Biochemist: This site on a Bacillales RNA polymerase mixes greasy and aromatic side chains with charged ones, so a partner must cover the former without stranding the latter. Our binder is a 64-residue miniprotein.

Target: MLVKRAQLGDKEAFVQLIKDMESSLYKVSKAILLSDSECLDAVQETILIAYTNLHQVREPKFFKTWITRILINECNKIRKVQTKVVKMDVYLEPSISEQREIFVDLQTAIDSLEPDLRTVITLYYYEDLSIKEIGTILNIAVGTVKSRLNRARAKLSSLIEGHKVEGRLLHE

Starting binder: PFFSEKTYKKLKKMLKKTKKEYKEAKKNGSSEEYQRSLLDEIEALTIALKVYEDFKNGNSDLRQ

Predicted structure:
């Protein structure tokens, strides 16, 4: 519906498509890049590419997978330009209020995962993508997606159980 | 590493309570910021519960 309208040149439909996807795109980019400025760059470039190439989406149901693949490619380009993997210890204090302690605690646990584990958890649980779609998006075998999900779930479960969570989540 | 059944039951209870709070906040016309914070908490609890369930069940029901 929105996809078809946007393909016909309806700019308000395209703006709404992007509004519906913005937080998802940003969350996926954070799984890969972690730097807020790099994530913003990747998302903005993704929106530009989507605007000019939306006609490539043959069925509206593929829009989410299609734009997510564009985002991953843009994130990889940014990482590749950094010829040395230098993890700058940039303390990026999120603009998260303390009243959101429960989802901050879950996000903190996810952020502590290795990047490959963090990426598959984000795609599977936050973006509701299938293991086949994730394999296609990341260009990896379905077996690798499964093994990364297994490892990521085990680590998250251990962190949630063993971590003293502030707020409502695990407080006893 | 074990995720205890006690933790799971606590998360389910928190989810039920937070959903009730959201329905009341929406009915009473509470601020959009407050309503958003409750929706965010519902999402986090839902994901944590699903991760727990999948961990306990292994890969048998993964979405293909």
């Amino acid at each position: 519906m929105l996809v078809k309208r946007a393909q016909l040149g309806d700019k308000e439909a395209f703006v709404q498509l992007i509004k519906d996807m913005e937080s998802s795109l940003y969350k996926v980019s954070k799984a890969i890049l972690l730097s807020d400025s790099e994530c913003l760059d990747a998302v903005q470039e993704t929106i530009l590419i989507a605007y000019t190439n939306l006609h490539q989406v043959r069925e509206p149901k593929f829009f989410k997978t299609w734009i997510t693949r564009i985002l991953i490619n843009e994130c990889n380009k940014i990482r590749k330009v950094q010829t040395k993997v230098v993890k700058m210890d940039v303390y990026l204090e999120p603009s998260i209020s303390e009243q959101r302690e429960i989802f901050v605690d879950l996000q903190t646990a996810i952020d502590s995962l290795e990047p490959d584990l963090r990426t598959v958890i984000t795609l599977y649980y936050y973006e509701d993508l299938s293991i086949k779609e994730i394999g296609t998006i990341l260009n990896i075998a379905v077996g690798t997606v499964k093994s990364r999900l297994n490892r990521a779930r085990a680590k998250l479960s251990s962190l949630i159980e063993g971590h003293k969570v502030e707020g409502r989540l695990l407080h006893e | 590493p074990f995720f205890s059944e006690k933790t799971y039951k606590k998360l389910k209870k928190m989810l039920k309570k937070t959903k009730k709070e959201y329905k009341e906040a929406k009915k009473n016309g509470s601020s959009e910021e407050y309503q958003r914070s409750l929706l965010d908490e519902i999402e986090a609890l839902t994901i944590a519960l699903k991760v727990y369930e999948d961990f306990k069940n292994g890969n048998s029901d993964l979405r293909q």

Structural biologist: Every structure and effect on binding here is computed, not measured.

Biochemist: Is K10R+D61N predicted to improve on the starting binder?

Structural biologist: No, it is roughly equal, so we keep the original. In the first helix, R10 rests on target L169, which lysine only grazed. Loop residue 61 loses a marginal contact.

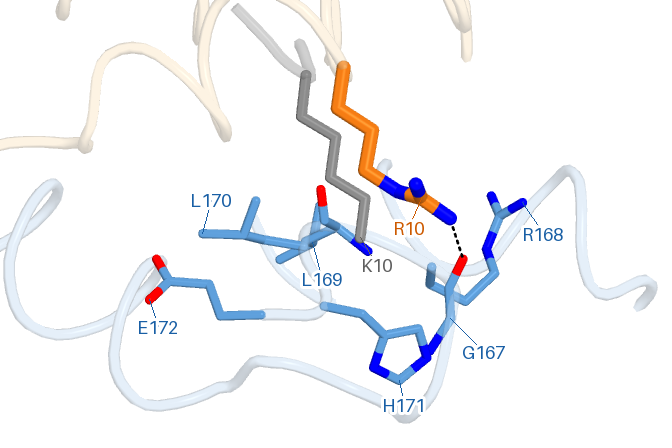
K10R beside target L169 and L170, with the old side chain gray, the new orange and target residues blue. These views use one predicted model apiece and draw its polar contacts as dashes; the description keeps to bonds found in a majority of the models.

Biochemist: Does E43L help or spoil binding?

Structural biologist: It helps greatly in the prediction, becoming the best design so far. In the second helix, glutamate hardly reached target Y126; leucine lies against Y126 and K27, and the pose shifts. An uncharged side chain probably settles there more easily.

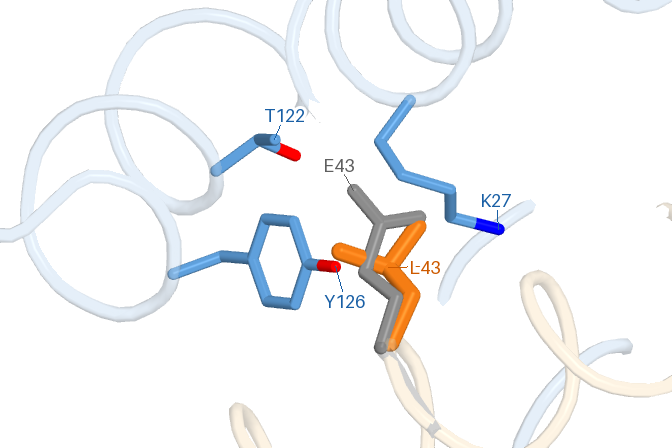
E43L with target K27, T122 and Y126, the old binder laid onto the new pose.

Biochemist: Is F2W+K50I a stronger binder?

Structural biologist: It is predicted to be far weaker, with no reliable placement. F2 lay against target S157 and I160, while K50 hydrogen-bonded to target Y125's backbone and paired with D128. Isoleucine can do neither, though tryptophan's bulk may also contribute.

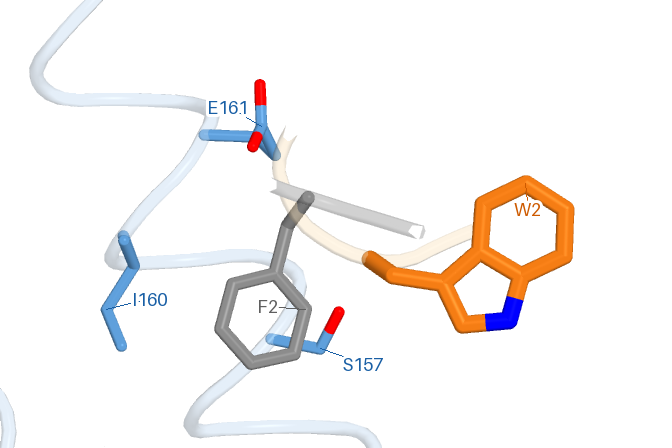
F2W with target S157, I160 and E161.

Biochemist: Would V51I+D61Y be an improvement?

Structural biologist: No, a predicted step backward. I51 meets target I121, Y125 and R153 as valine did, and residue 61 stays peripheral. Binder I47 loses target T122, perhaps through crowding.

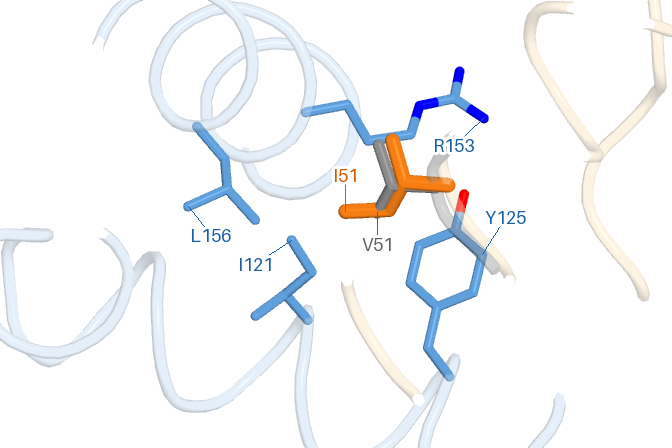
V51I among target I121, Y125 and R153.

Biochemist: What does K10L+L43M do to binding?

Structural biologist: It tends to spoil it in the model. M43 keeps leucine's partners. L10 still touches target L169, but loses lysine's hydrogen bond to that backbone and its salt bridge to target E172, a plausible cause.

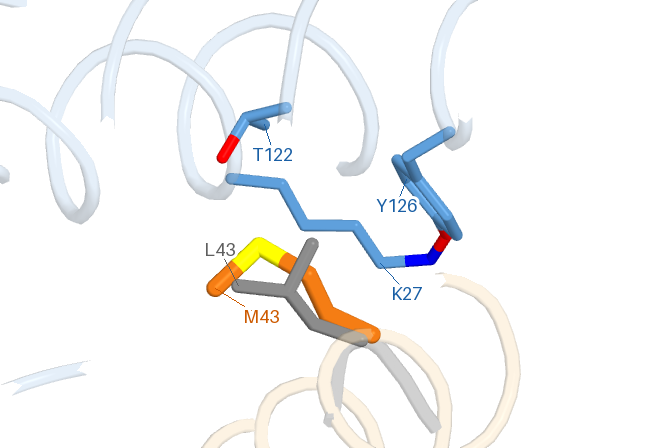
L43M with target K27, T122 and Y126.

Biochemist: Is I42P+K50R stronger?

Structural biologist: No, it is predicted weaker. R50 preserves lysine's bonds to target Y125 and D128, and residue 42 remains scarcely involved. I suspect proline disturbs the second helix, since it lacks a backbone NH.

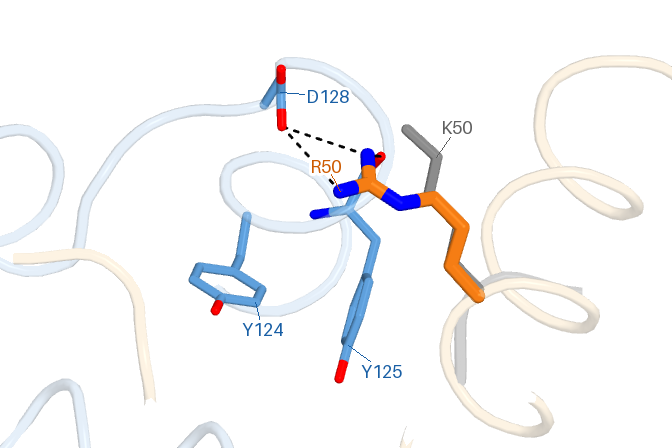
K50R with target Y124, Y125 and D128.

Biochemist: Does K26Y improve on the best design so far?

Structural biologist: No, it is predicted roughly equal and is not kept. This first-helix lysine only skims target K19, and tyrosine merely skims K19 and E22.

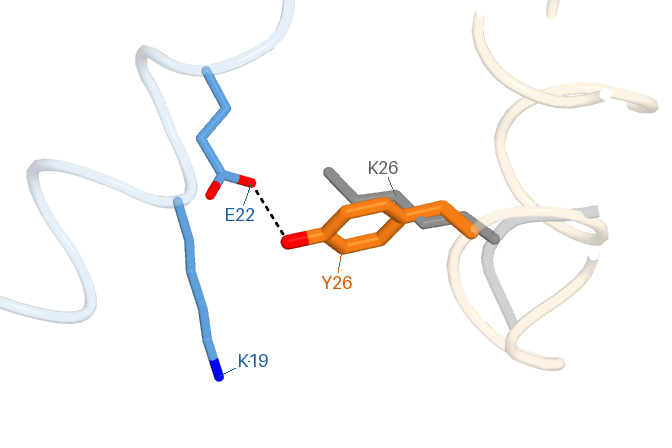
K26Y near target K19 and E22.

Biochemist: Does E41Q help or hurt?

Structural biologist: Apparently neither, in the prediction, so E41 stays. Glutamine keeps the contact with target F103 but loses the salt bridge to R100. A new bridge from binder D40 to target K30 may compensate.

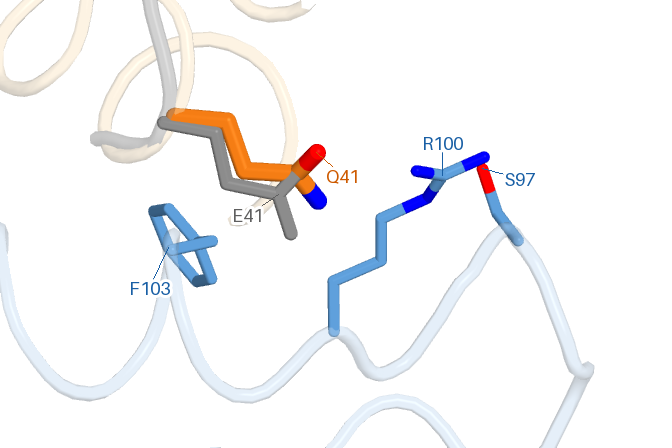
E41Q with target S97, R100 and F103.

Biochemist: Does L11Y+R63I bind more strongly?

Structural biologist: No, the model makes it weaker. Residue 11 trades target L169 for I102 and L106. In the tail, R63 paired with target D128 and hydrogen-bonded to the backbones of Y124, L129 and I131. Isoleucine holds no lasting contact, which probably costs an anchor.

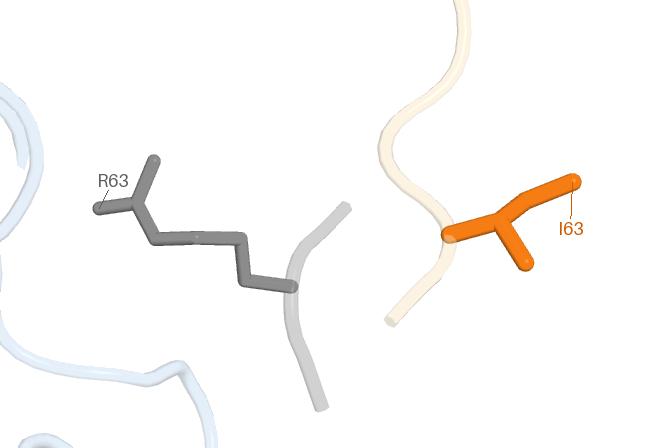
R63I, the old binder laid onto the new pose, with no target residue near enough to draw.

Biochemist: Is K26W+L43E an improvement?

Structural biologist: No, a large predicted step backward, without a trustworthy pose. Residue 26 was peripheral, whereas L43 lay against target K27 and Y126. Restoring glutamate is the likelier culprit, given E43L alone.

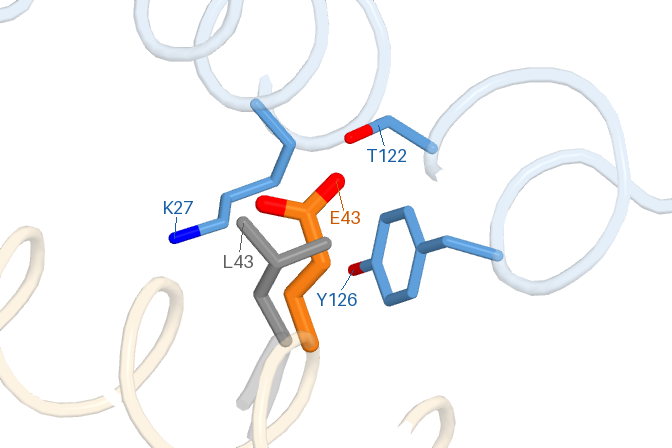
L43E with target K27, T122 and Y126, the mutant laid onto the earlier design's pose.

Biochemist: How does I47L+R63K affect binding?

Structural biologist: It tends to spoil predicted binding. In the second helix, L47 keeps target I110 and I121 but loses T122. K63 retains the D128 salt bridge but loses arginine's side-chain bonds to the target's Y124 and L129 backbones. Shape may matter at either position.

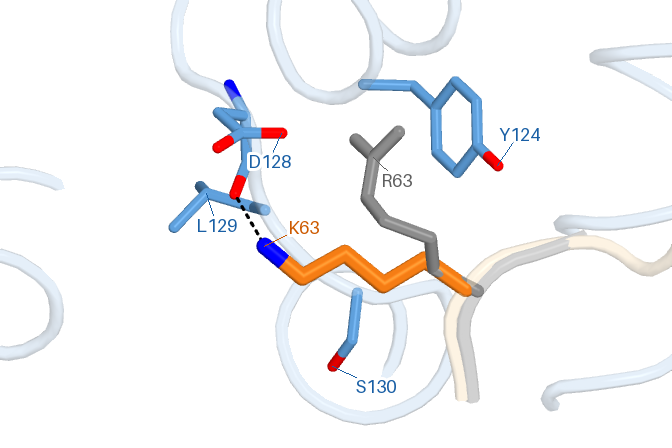
R63K with target Y124, D128, L129 and S130.

Biochemist: Is E41Q+K50R stronger?

Structural biologist: No, it is predicted equivalent and is set aside. Q41 again loses target R100, while R50 keeps Y125 and D128. Arginine seems tolerated, which points to proline in I42P+K50R.

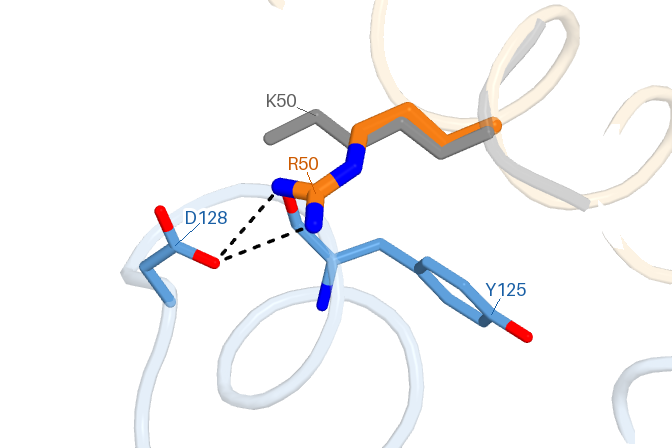
K50R with target Y125 and D128.

Biochemist: Would A48R improve matters?

Structural biologist: No, it is a large predicted setback, with no dependable pose. This second-helix alanine sat against target L106. Arginine presumably forces bulk and charge onto a greasy surface.

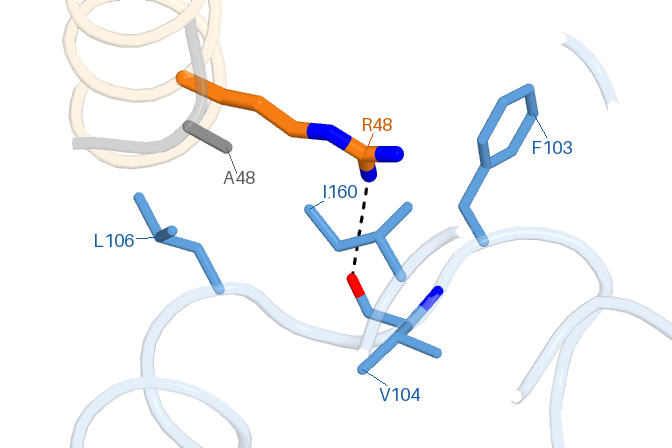
A48R with target F103, L106 and I160.

Biochemist: Does F2M+L45Y help or spoil binding?

Structural biologist: It helps in the prediction and becomes the best design so far. M2 keeps target S157 and I160. In the second helix, leucine touched target F103; Y45 adds L106 and a hydrogen bond to Q99, which binder T18 and E41 now also bond to. Tyrosine suits this mixed patch, though the replacements are not separated.

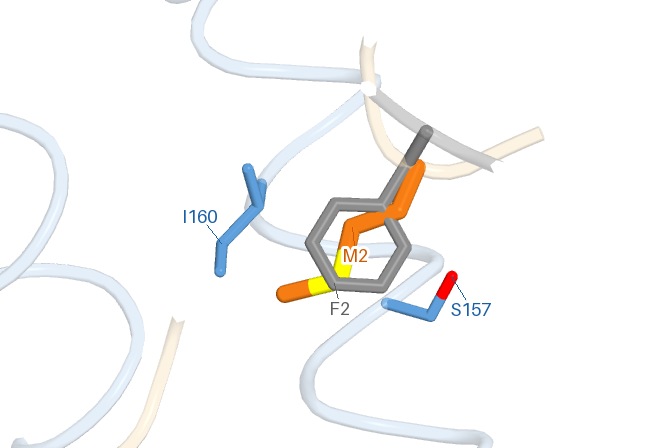
F2M with target S157 and I160.

Biochemist: Is F3W+Q64R a stronger binder?

Structural biologist: No, it is predicted far weaker. Residue 3 still touches target I160, but binder M2 loses it. Terminal residue 64 exchanges its bond to target S130 for contacts with Y124, D128 and I131, while binder R63 loses some hold on Y124. The arginines may compete.

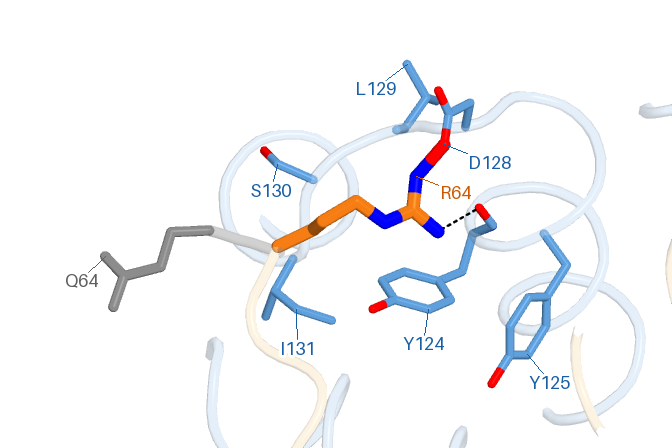
Q64R with target Y124, D128, S130 and I131.

Biochemist: Is L43S+L62F an improvement?

Structural biologist: Yes, a predicted improvement, and we carry it forward. S43 still meets target K27 and Y126, so that position apparently need not be greasy. In the tail, F62 keeps leucine's partners, target Y124, I131, K146 and L149, and adds N150 and R153. The ring may fill this hollow better, but neither replacement appears alone.

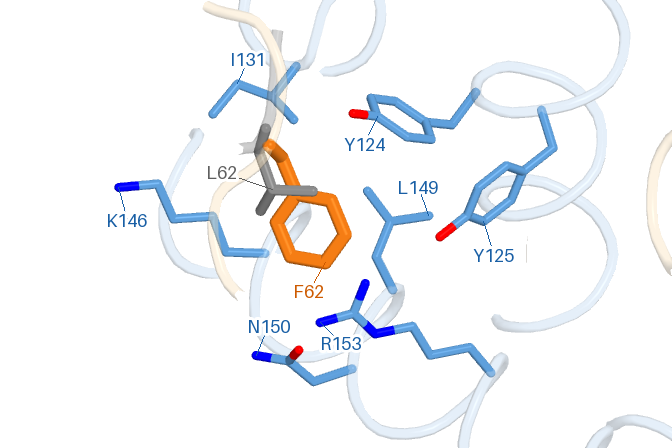
L62F among target Y124, I131, K146, L149, N150 and R153.

Biochemist: Does E41T+A48M help or hurt?

Structural biologist: It tends to hurt predicted binding. T41 loses the hydrogen bond to target Q99. M48 reaches beyond target L106 to I110, L156 and I160, but binder A44 and V51 lose target F103 and I121. The extra bulk may displace the helix.

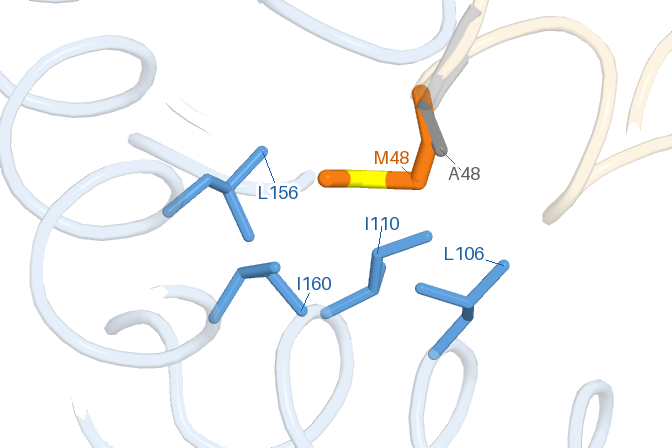
A48M with target L106, I110, L156 and I160.

Biochemist: Which design is best overall?

Structural biologist: The one carrying F2M+L43S+L45Y+L62F, predicted to bind far better than the start, with a confidently modelled interface.

Final binder: PMFSEKTYKKLKKMLKKTKKEYKEAKKNGSSEEYQRSLLDEISAYTIALKVYEDFKNGNSDFRQ

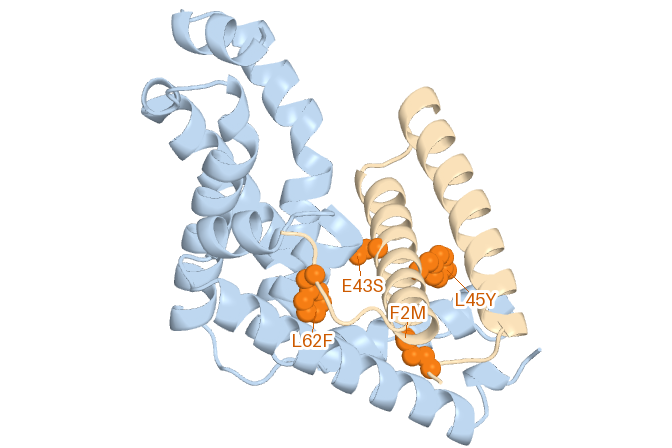
The final complex, target pale blue and binder pale orange, with side chains changed from the start as orange spheres.

Biochemist: What does this target want from a binder?

Structural biologist: The predictions favor a second helix presenting compact nonpolar residues, A44, I47, A48 and V51, to target F103, L106, I110 and I121. They favor an uncharged residue at binder 43, tyrosine at 45 near target Q99, and lysine or arginine at 50 beside target Y125. In the binder's tail, they favor phenylalanine at 62 and arginine at 63, which engages target D128 and the nearby backbone.

They argue against glutamate at binder 43 and arginine at 48. More tentatively, since these come in pairs, avoid proline in the second helix, extra bulk at 48 or 51, removing the positive charge at 10, 50 or 63, and a second arginine at 64.